The target is the bacterial HTH-type transcriptional activator HxlR.

Target sequence: MGVGTEAGRRTAPDPGDAFNSNCPGRTVLDHVCSRWGTLILLSLRDRPARFSELRDTIGGISEKMLSQNLRTLTRDGLIHREVEPATPPKVTYSLTELGQELATPLEGLLDWVRVRAVDVVKAQRRHDRQHKPAS

Starting binder: SNNFGGSEKDILFAFFKLLQLVMAIEDAKKAGKLDSEDARRDQKYARKFLKDKDLQKIAKKDPGVKLMAKKLREALA

Predicted complex (target, then binder):
């Protein structure tokens, strides 16, 4: 509390400040809520998958982008990359325990959007009728 | 089998794919980048996905998926 706040350009980040750029919670939010991160996590909820299975299930993703996102989520500890020695090596991705725990609230949020999207559109239309511009 | 209406995971996954395509294409429109490689890939995949029979069955049963499919068609127009 009484630390020298005038010690130059910075103050120590508050523990648990999810909005601080140095906070792991902000980093995870960026990765988890990203277009490809979300699709990867949802895809792995059922079962482990190979790279090509993820690429085909997700669809529309380049191999470069899938590889980059898989590395990011692996570094976050949300997915596990297992390499089984073989010719060629067998690589399988799966959710970690941390990733499984995260997937539940993520699905809940997305399910809310799915169920309530029509109500959002109705509210938007009502607002626009009541605030219609002159054009 | 064709039991898509019984799998909430399939419905949620389809919904989120549609949502992300709408967002990506609309963002590309705003940036004037619809001719970029990424935007062309997204539009190509979006047109393919909208023709998917399983998606069409889901859209008939799920209002959220139906809405997002409609918005994706509008984004592609």
């Amino acid at each position: 509390m009484g630390v020298g706040t005038e010690a130059g350009r910075r103050t120590a980040p508050d523990p648990g400040d999810a909005f601080n750029s140095n906070c792991p919670g902000r980093t995870v939010l960026d990765h988890v809520c990203s277009r490809w991160g979300t699709l990867i996590l949802l895809s792995l909820r059922d079962r482990p998958a190979r790279f090509s299975e993820l690429r085909d299930t997700i669809g529309g993703i380049s191999e470069k982008m899938l590889s980059q996102n898989l590395r990011t989520l692996t570094r976050d500890g949300l997915i596990h990359r297992e390499v089984e020695p073989a010719t060629p090596p067998k690589v399988t991705y799966s959710l970690t325990e941390l990733g499984q725990e995260l997937a539940t609230p993520l699905e809940g949020l997305l399910d809310w959007v799915r169920v309530r999207a029509v109500d959002v559109v109705k509210a938007q239309r009502r607002h626009d009728r009541q605030h219609k511009p002159a054009s | 089998s064709n039991n898509f209406g019984g799998s909430e995971k399939d419905i949620l996954f389809a919904f989120f794919k549609l949502l992300q395509l709408v967002m990506a294409i609309e963002d590309a429109k705003k940036a004037g980048k619809l001719d970029s490689e990424d935007a062309r890939r997204d539009q190509k995949y979006a047109r393919k996905f909208l023709k998917d029979k399983d998606l069409q069955k889901i859209a008939k049963k799920d209002p959220g998926v139906k809405l997002m499919a409609k918005k994706l068609r509008e984004a592609l127009a």

Every structure and outcome here is a computed prediction, and no affinity has been measured.

## Variant 1: positions 41, 42 and 64

The predicted effect of R41->W, D42->W and G64->D on binding is strongly negative. In the starting binder, helix 2 rests R41 against the target's G60 and S62 and pairs D42 with its R35, while G64 in helix 4 grazes its R114. Tryptophan cannot keep that salt bridge, but the variant has no reliable pose to show what happens.

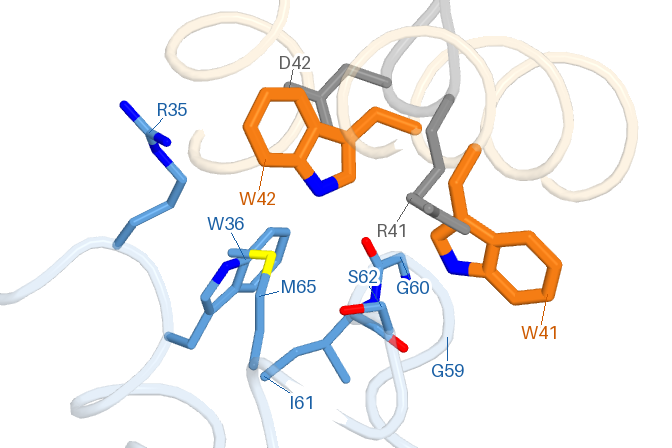
R41->W and D42->W near target R35, G60 and S62, with old side chains gray, new ones orange and target residues blue. Only one of the repeated predictions is pictured each time, with dashes for its possible hydrogen bonds; the text counts only contacts that most of the models share.

## Variant 2: positions 13 and 45

The F13->V, Y45->L form is predicted to grip less tightly. From helix 1, F13 spans the target's L39, L42, S43, T57 and I58, whereas short, branched valine reaches only L42. In helix 2, leucine keeps tyrosine's contact with target G60 but loses G59. Either substitution could be responsible.

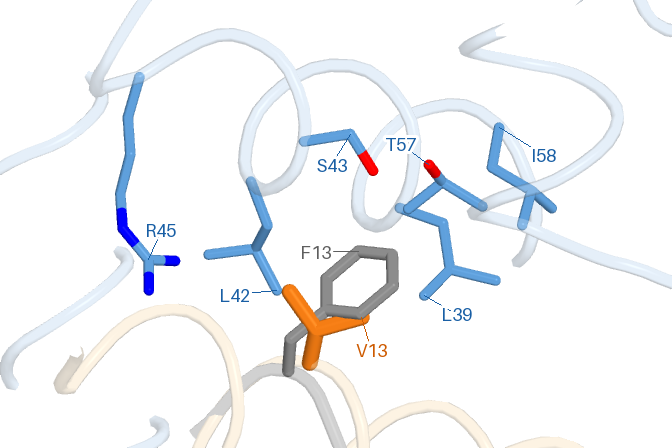
F13->V near target L39, L42, S43, T57 and I58.

## Variant 3: positions 13, 20 and 45

Expected effect on affinity of F13->Y, Q20->E and Y45->I: very detrimental. All three original residues touch the target, with Q20 of helix 1 lying against its R35. The variant cannot be placed confidently, so contacts offer no explanation.

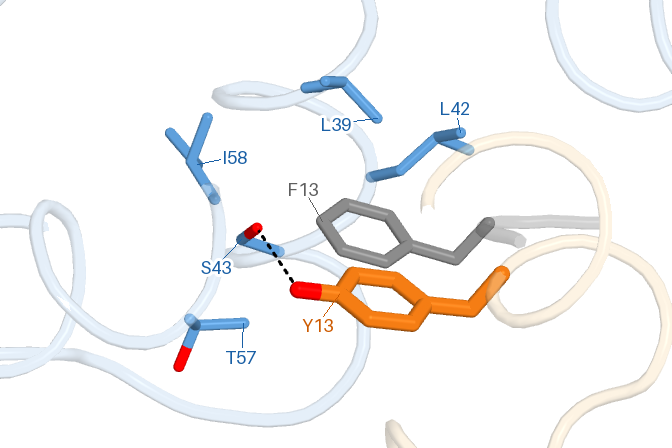
F13->Y near target L39, L42 and S43.

## Variant 4: positions 20 and 62

The modelled effect of Q20->D and D62->T is negative. D20 gains a salt bridge to the target's R35, but threonine gives up the one between the binder's loop residue D62 and target R114. The lost pair may matter more than the new one.

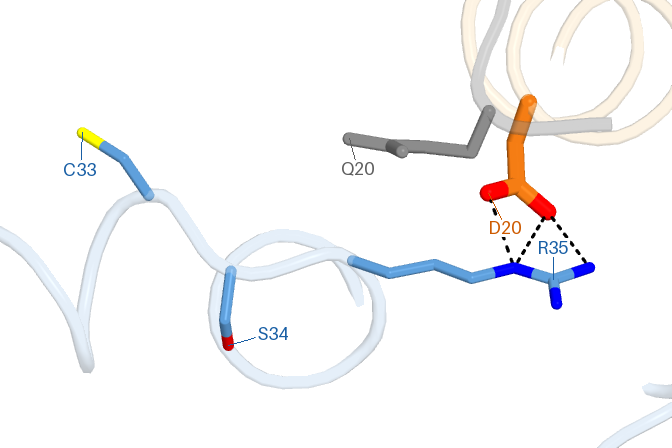
Q20->D near target S34 and R35.

## Variant 5: positions 12, 42 and 45

With L12->I, D42->G and Y45->Q, the binder is predicted to hold far less tightly. L12 in helix 1 normally sits against the target's E107, L110 and D111. Glycine removes the charge that pairs with target R35, but without a trustworthy pose the cause stays open.

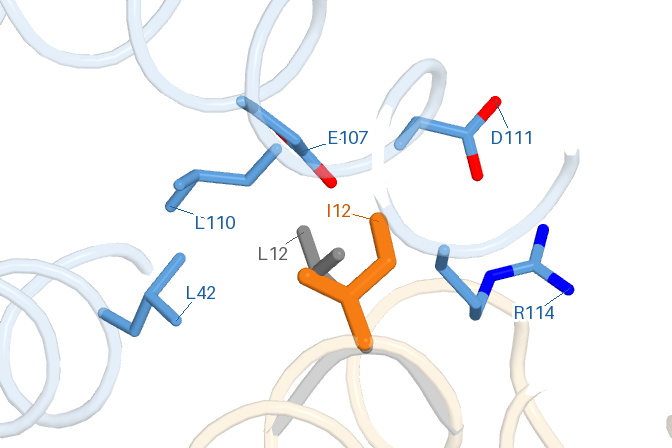
L12->I near target E107, L110 and D111.

## Variant 6: positions 8 and 9

Predicted effect on affinity of E8->K and K9->R: beneficial. Both sit in helix 1. E8 has no steady contact, while K8 forms a salt bridge with the target's D111. K9 pairs with target D46, and arginine's broader charged tip engages both D46 and E107.

Matching these acidic residues seems to outweigh having the target's positive R45 and R114 nearby. This variant becomes the incumbent, the best design so far and the base for further substitutions.

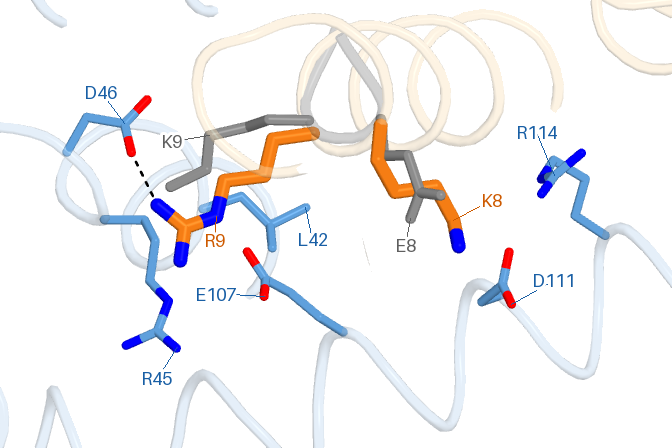
E8->K and K9->R near target D46, E107 and D111.

## Variant 7: positions 12 and 42

The computed effect of L12->A and D42->Y is strongly negative. Alanine loses leucine's packing against the target's E107 and D111, and tyrosine trades the salt bridge to target R35 for contact with W36. The binder's K8 also loses its salt bridge, so the cost is probably shared.

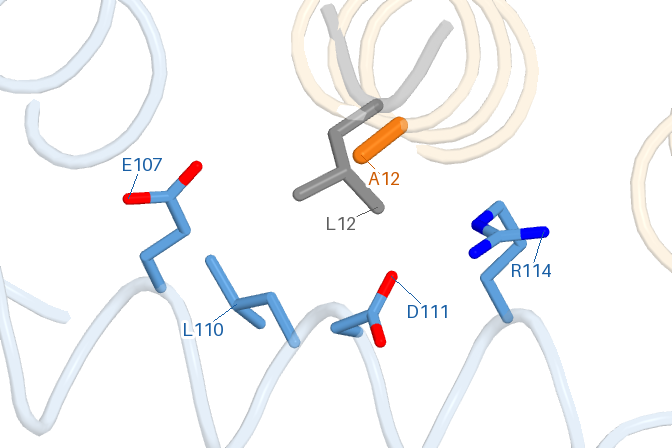
L12->A near target E107, D111 and R114.

## Variant 8: positions 13, 15 and 42

The F13->Y, F15->Y, D42->N form is expected to grip much more weakly. Y13 adds hydrogen bonds to the target's S43 and T57 backbone but loses I58. In helix 1, Y15 touches target V113 as well as the R114 that F15 contacts. Neutral N42 drops the salt bridge to target R35, which may cost more than the new contacts repay.

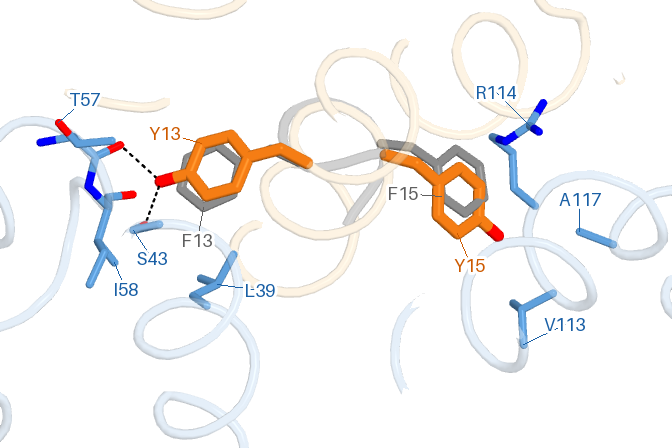
F13->Y and F15->Y near target S43, T57, V113 and R114.

## Variant 9: positions 13, 15 and 16

Modelled effect on affinity of F13->W, F15->W and F16->I: very detrimental. W13 keeps phenylalanine's partners, W15 adds the target's L110 and V113, and I16 touches target T38, L39 and L110 as F16 does. These contacts don't explain the drop, though the reshaped face of helix 1 may sit differently, since the binder's K8 loses its salt bridge.

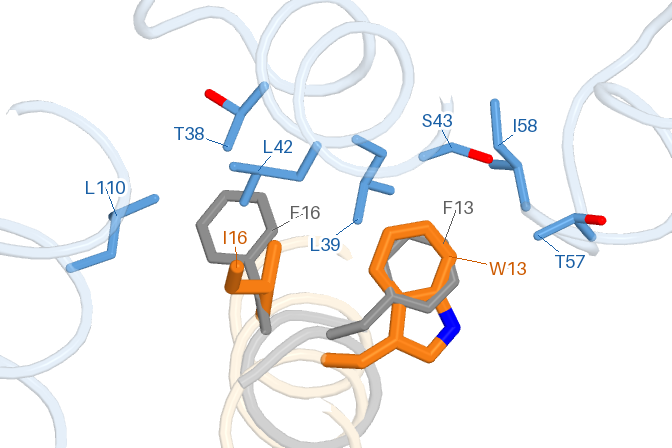
F13->W and F16->I near target T38, L39, L42 and L110.

## Variant 10: positions 12, 13 and 68

The predicted effect of L12->I, F13->M and M68->Y is positive. I12 adds the target's L110 to leucine's contacts, and Y68 in helix 4 reaches target A117, where methionine had no steady partner. M13 touches only L42 and S43 of phenylalanine's former partners.

Flexible methionine may let helix 1 settle better, as the binder's F15 and K17 also gain contacts, but no substitution can be credited alone. All three enter the incumbent.

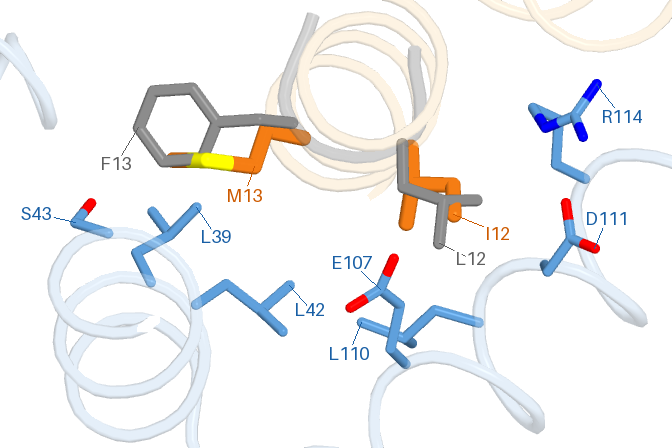
F13->M and L12->I near target L42, S43, L110 and D111.

## Variant 11: positions 16 and 33

The F16->Y, K33->N form is predicted to grip about as tightly. Y16 keeps phenylalanine's packing and adds hydrogen bonds to the target's T38 and S34 backbone. These may merely repay the cost of taking a hydroxyl out of water. Binder position 33, in a loop, has no steady contact either way. The incumbent stays.

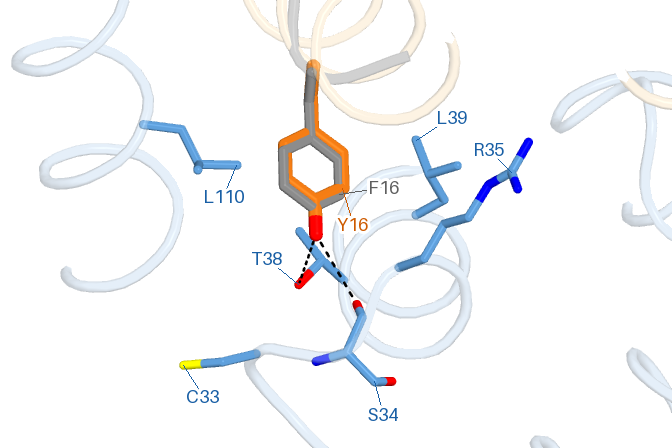
F16->Y near target S34, T38 and L39.

## Variant 12: positions 20 and 41

Expected effect on affinity of Q20->N and R41->N: beneficial. Asparagine, one carbon shorter than glutamine, still lies against the target's R35 and now hydrogen bonds to its backbone. N41 gives up arginine's contacts with target G60 and S62, and the binder's F16 exchanges target R35, T38 and L39 for V113. The new hydrogen bond is a plausible source of the gain, and both substitutions carry forward.

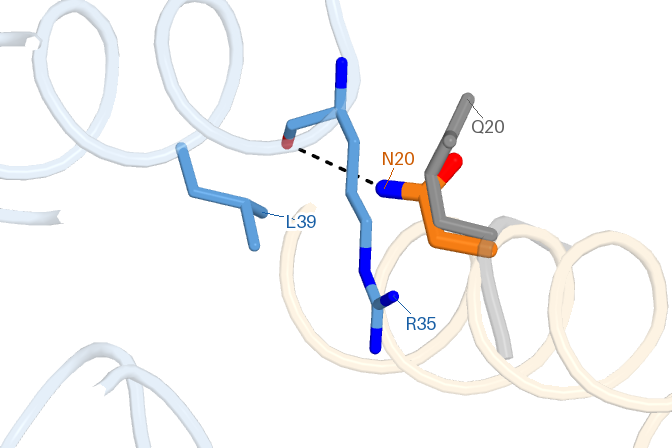
Q20->N near target R35 and L39.

## Variant 13: positions 9 and 67

The computed effect of R9->M and L67->F is strongly negative. Uncharged methionine loses both of arginine's salt bridges, to the target's D46 and E107. In helix 4, F67 keeps leucine's contacts with target V118 and V121 but loses A117. The binder's K8 salt bridge and N20 hydrogen bond also go, suggesting a wider disturbance.

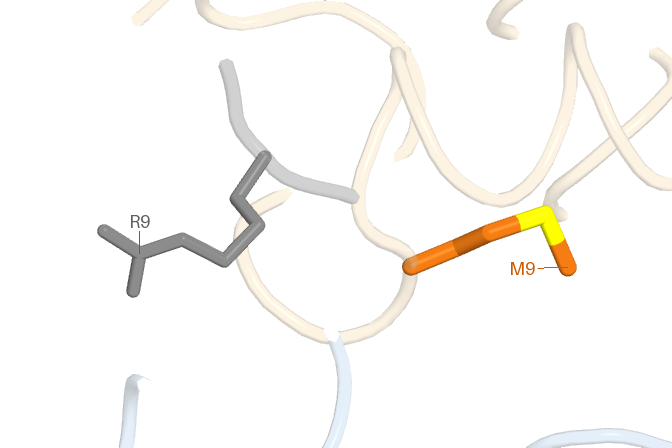
R9->M, with the old binder laid onto the new pose.

## Variant 14: positions 8 and 17

With K8->E and K17->R, the modelled grip is weaker. Glutamate at 8 would repel the target's D111, and the salt bridge disappears. In helix 1, K17 hydrogen bonds to the backbone of target T57 and I58, while arginine keeps only the bond to I58. Both losses could contribute.

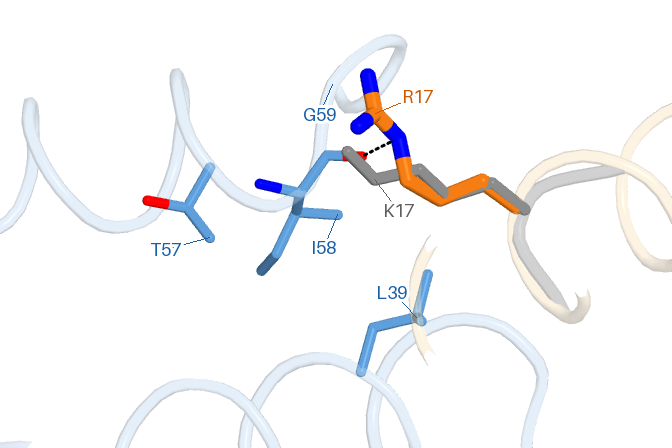
K17->R near target L39, T57 and I58.

## Variant 15: positions 9 and 62

Predicted effect on affinity of R9->S and D62->N: very detrimental. Serine is short and neutral, and only brushes the target's D46 and E107. N62 replaces the salt bridge to target R114 with a hydrogen bond. Losing charge pairing at both sites is the likely cause.

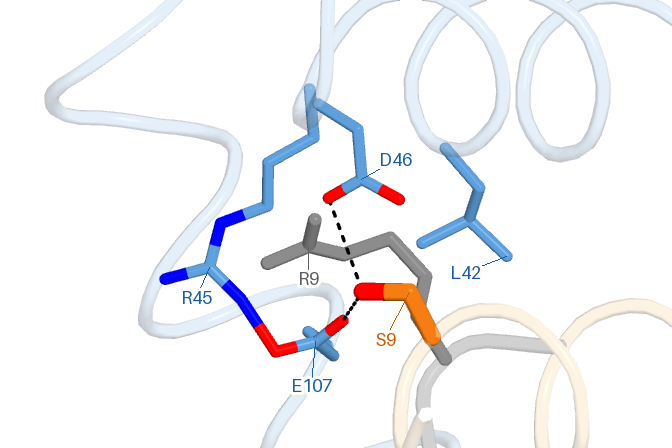
R9->S near target R45, D46 and E107.

## Variant 16: positions 8 and 9

The expected effect of K8->Y and R9->W is strongly negative. Y8 leaves the target's D111, and W9 lies against its L42, R45 and E107 without any salt bridge. With only these two positions changed, aromatic bulk looks a poor replacement for positive charge.

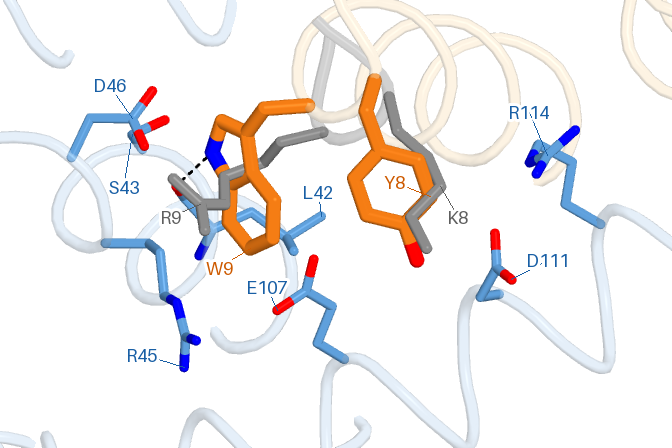
R9->W and K8->Y near target R45, D46, E107 and D111.

## Variant 17: positions 15 and 67

The F15->Y, L67->Q form is predicted to bind less tightly. Y15 keeps the target's R114 but loses V113 and A117, and Q67 leaves target A117, V118 and V121 altogether. Both substitutions add polarity opposite a nonpolar patch, which probably suits it poorly.

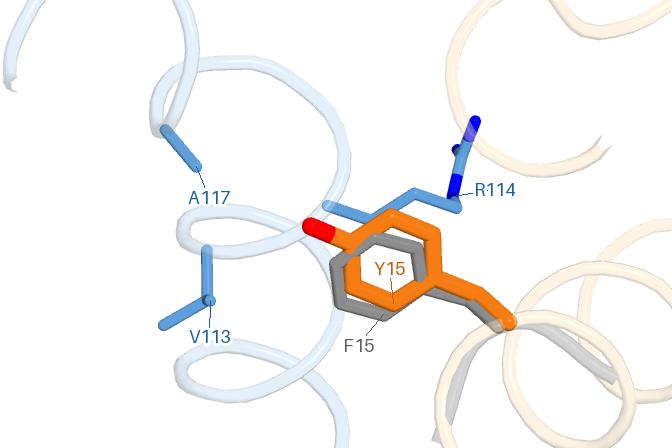
F15->Y near target V113, R114 and A117.

## Variant 18: positions 9 and 62

Computed effect on affinity of R9->D and D62->N: very detrimental. D9 pairs with the target's R45, but now faces like charges on D46 and E107, arginine's former partners. N62 again holds target R114 by only a hydrogen bond. The acids appear to dominate the site around binder position 9.

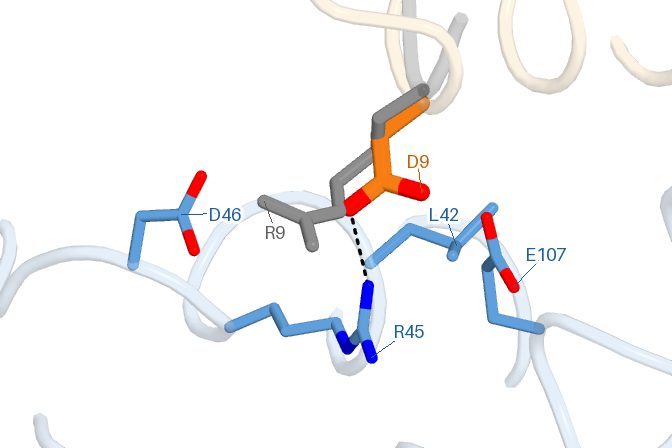
R9->D near target R45, D46 and E107.

## Variant 19: positions 9 and 20

The predicted effect of R9->Y and N20->Q is strongly negative. Y9 hydrogen bonds to the target's R45 and E107 but cannot form arginine's salt bridges, and Q20 loses the bond to the target's R35 backbone. Once more, a neutral residue seems unable to stand in for the charge at position 9.

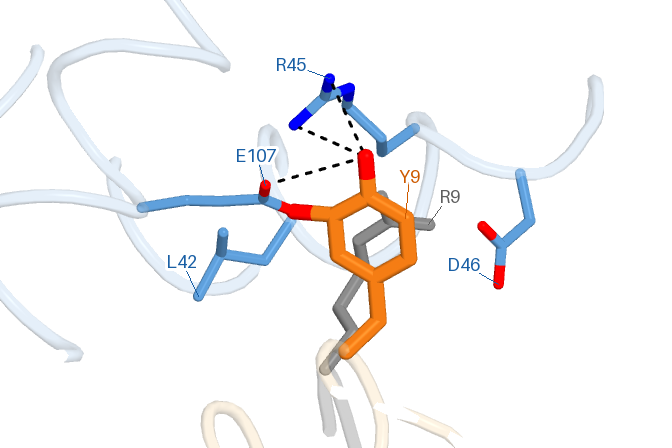
R9->Y near target R45, D46 and E107.

## What the target wants

The best design is variant 12, predicted to bind far better than the start and with a confidently modelled interface. It carries E8->K, K9->R, L12->I, F13->M, Q20->N, R41->N and M68->Y.

Final binder: SNNFGGSKRDIIMAFFKLLNLVMAIEDAKKAGKLDSEDARNDQKYARKFLKDKDLQKIAKKDPGVKLYAKKLREALA

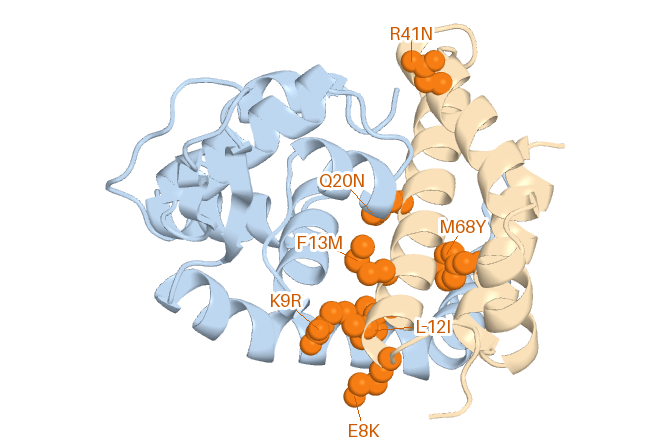
The final complex, with the target pale blue, the binder pale orange and side chains that differ from the start as orange spheres.

The predictions favor positive charge early in helix 1, with K8 facing the target's D111 and R9 bridging its D46 and E107. They also favor acids at binder positions 42 and 62, opposite target R35 and R114.

Nonpolar side chains fill out the interface. The binder's I12 and F16 meet target L110, M13 meets L39 and L42, and F15 and L67 cover the patch from V113 to V121. The binder's K17 and N20 add hydrogen bonds to the target backbone, and its Y45 lies over target G59 and G60.

The models argue against neutral or acidic residues at binder position 9, removing the acids at 42 or 62, larger aromatics at 13 and added polarity at 15 or 67. Extra contacts alone do not reliably help. Because substitutions always came in groups, each preference for a single position remains an inference.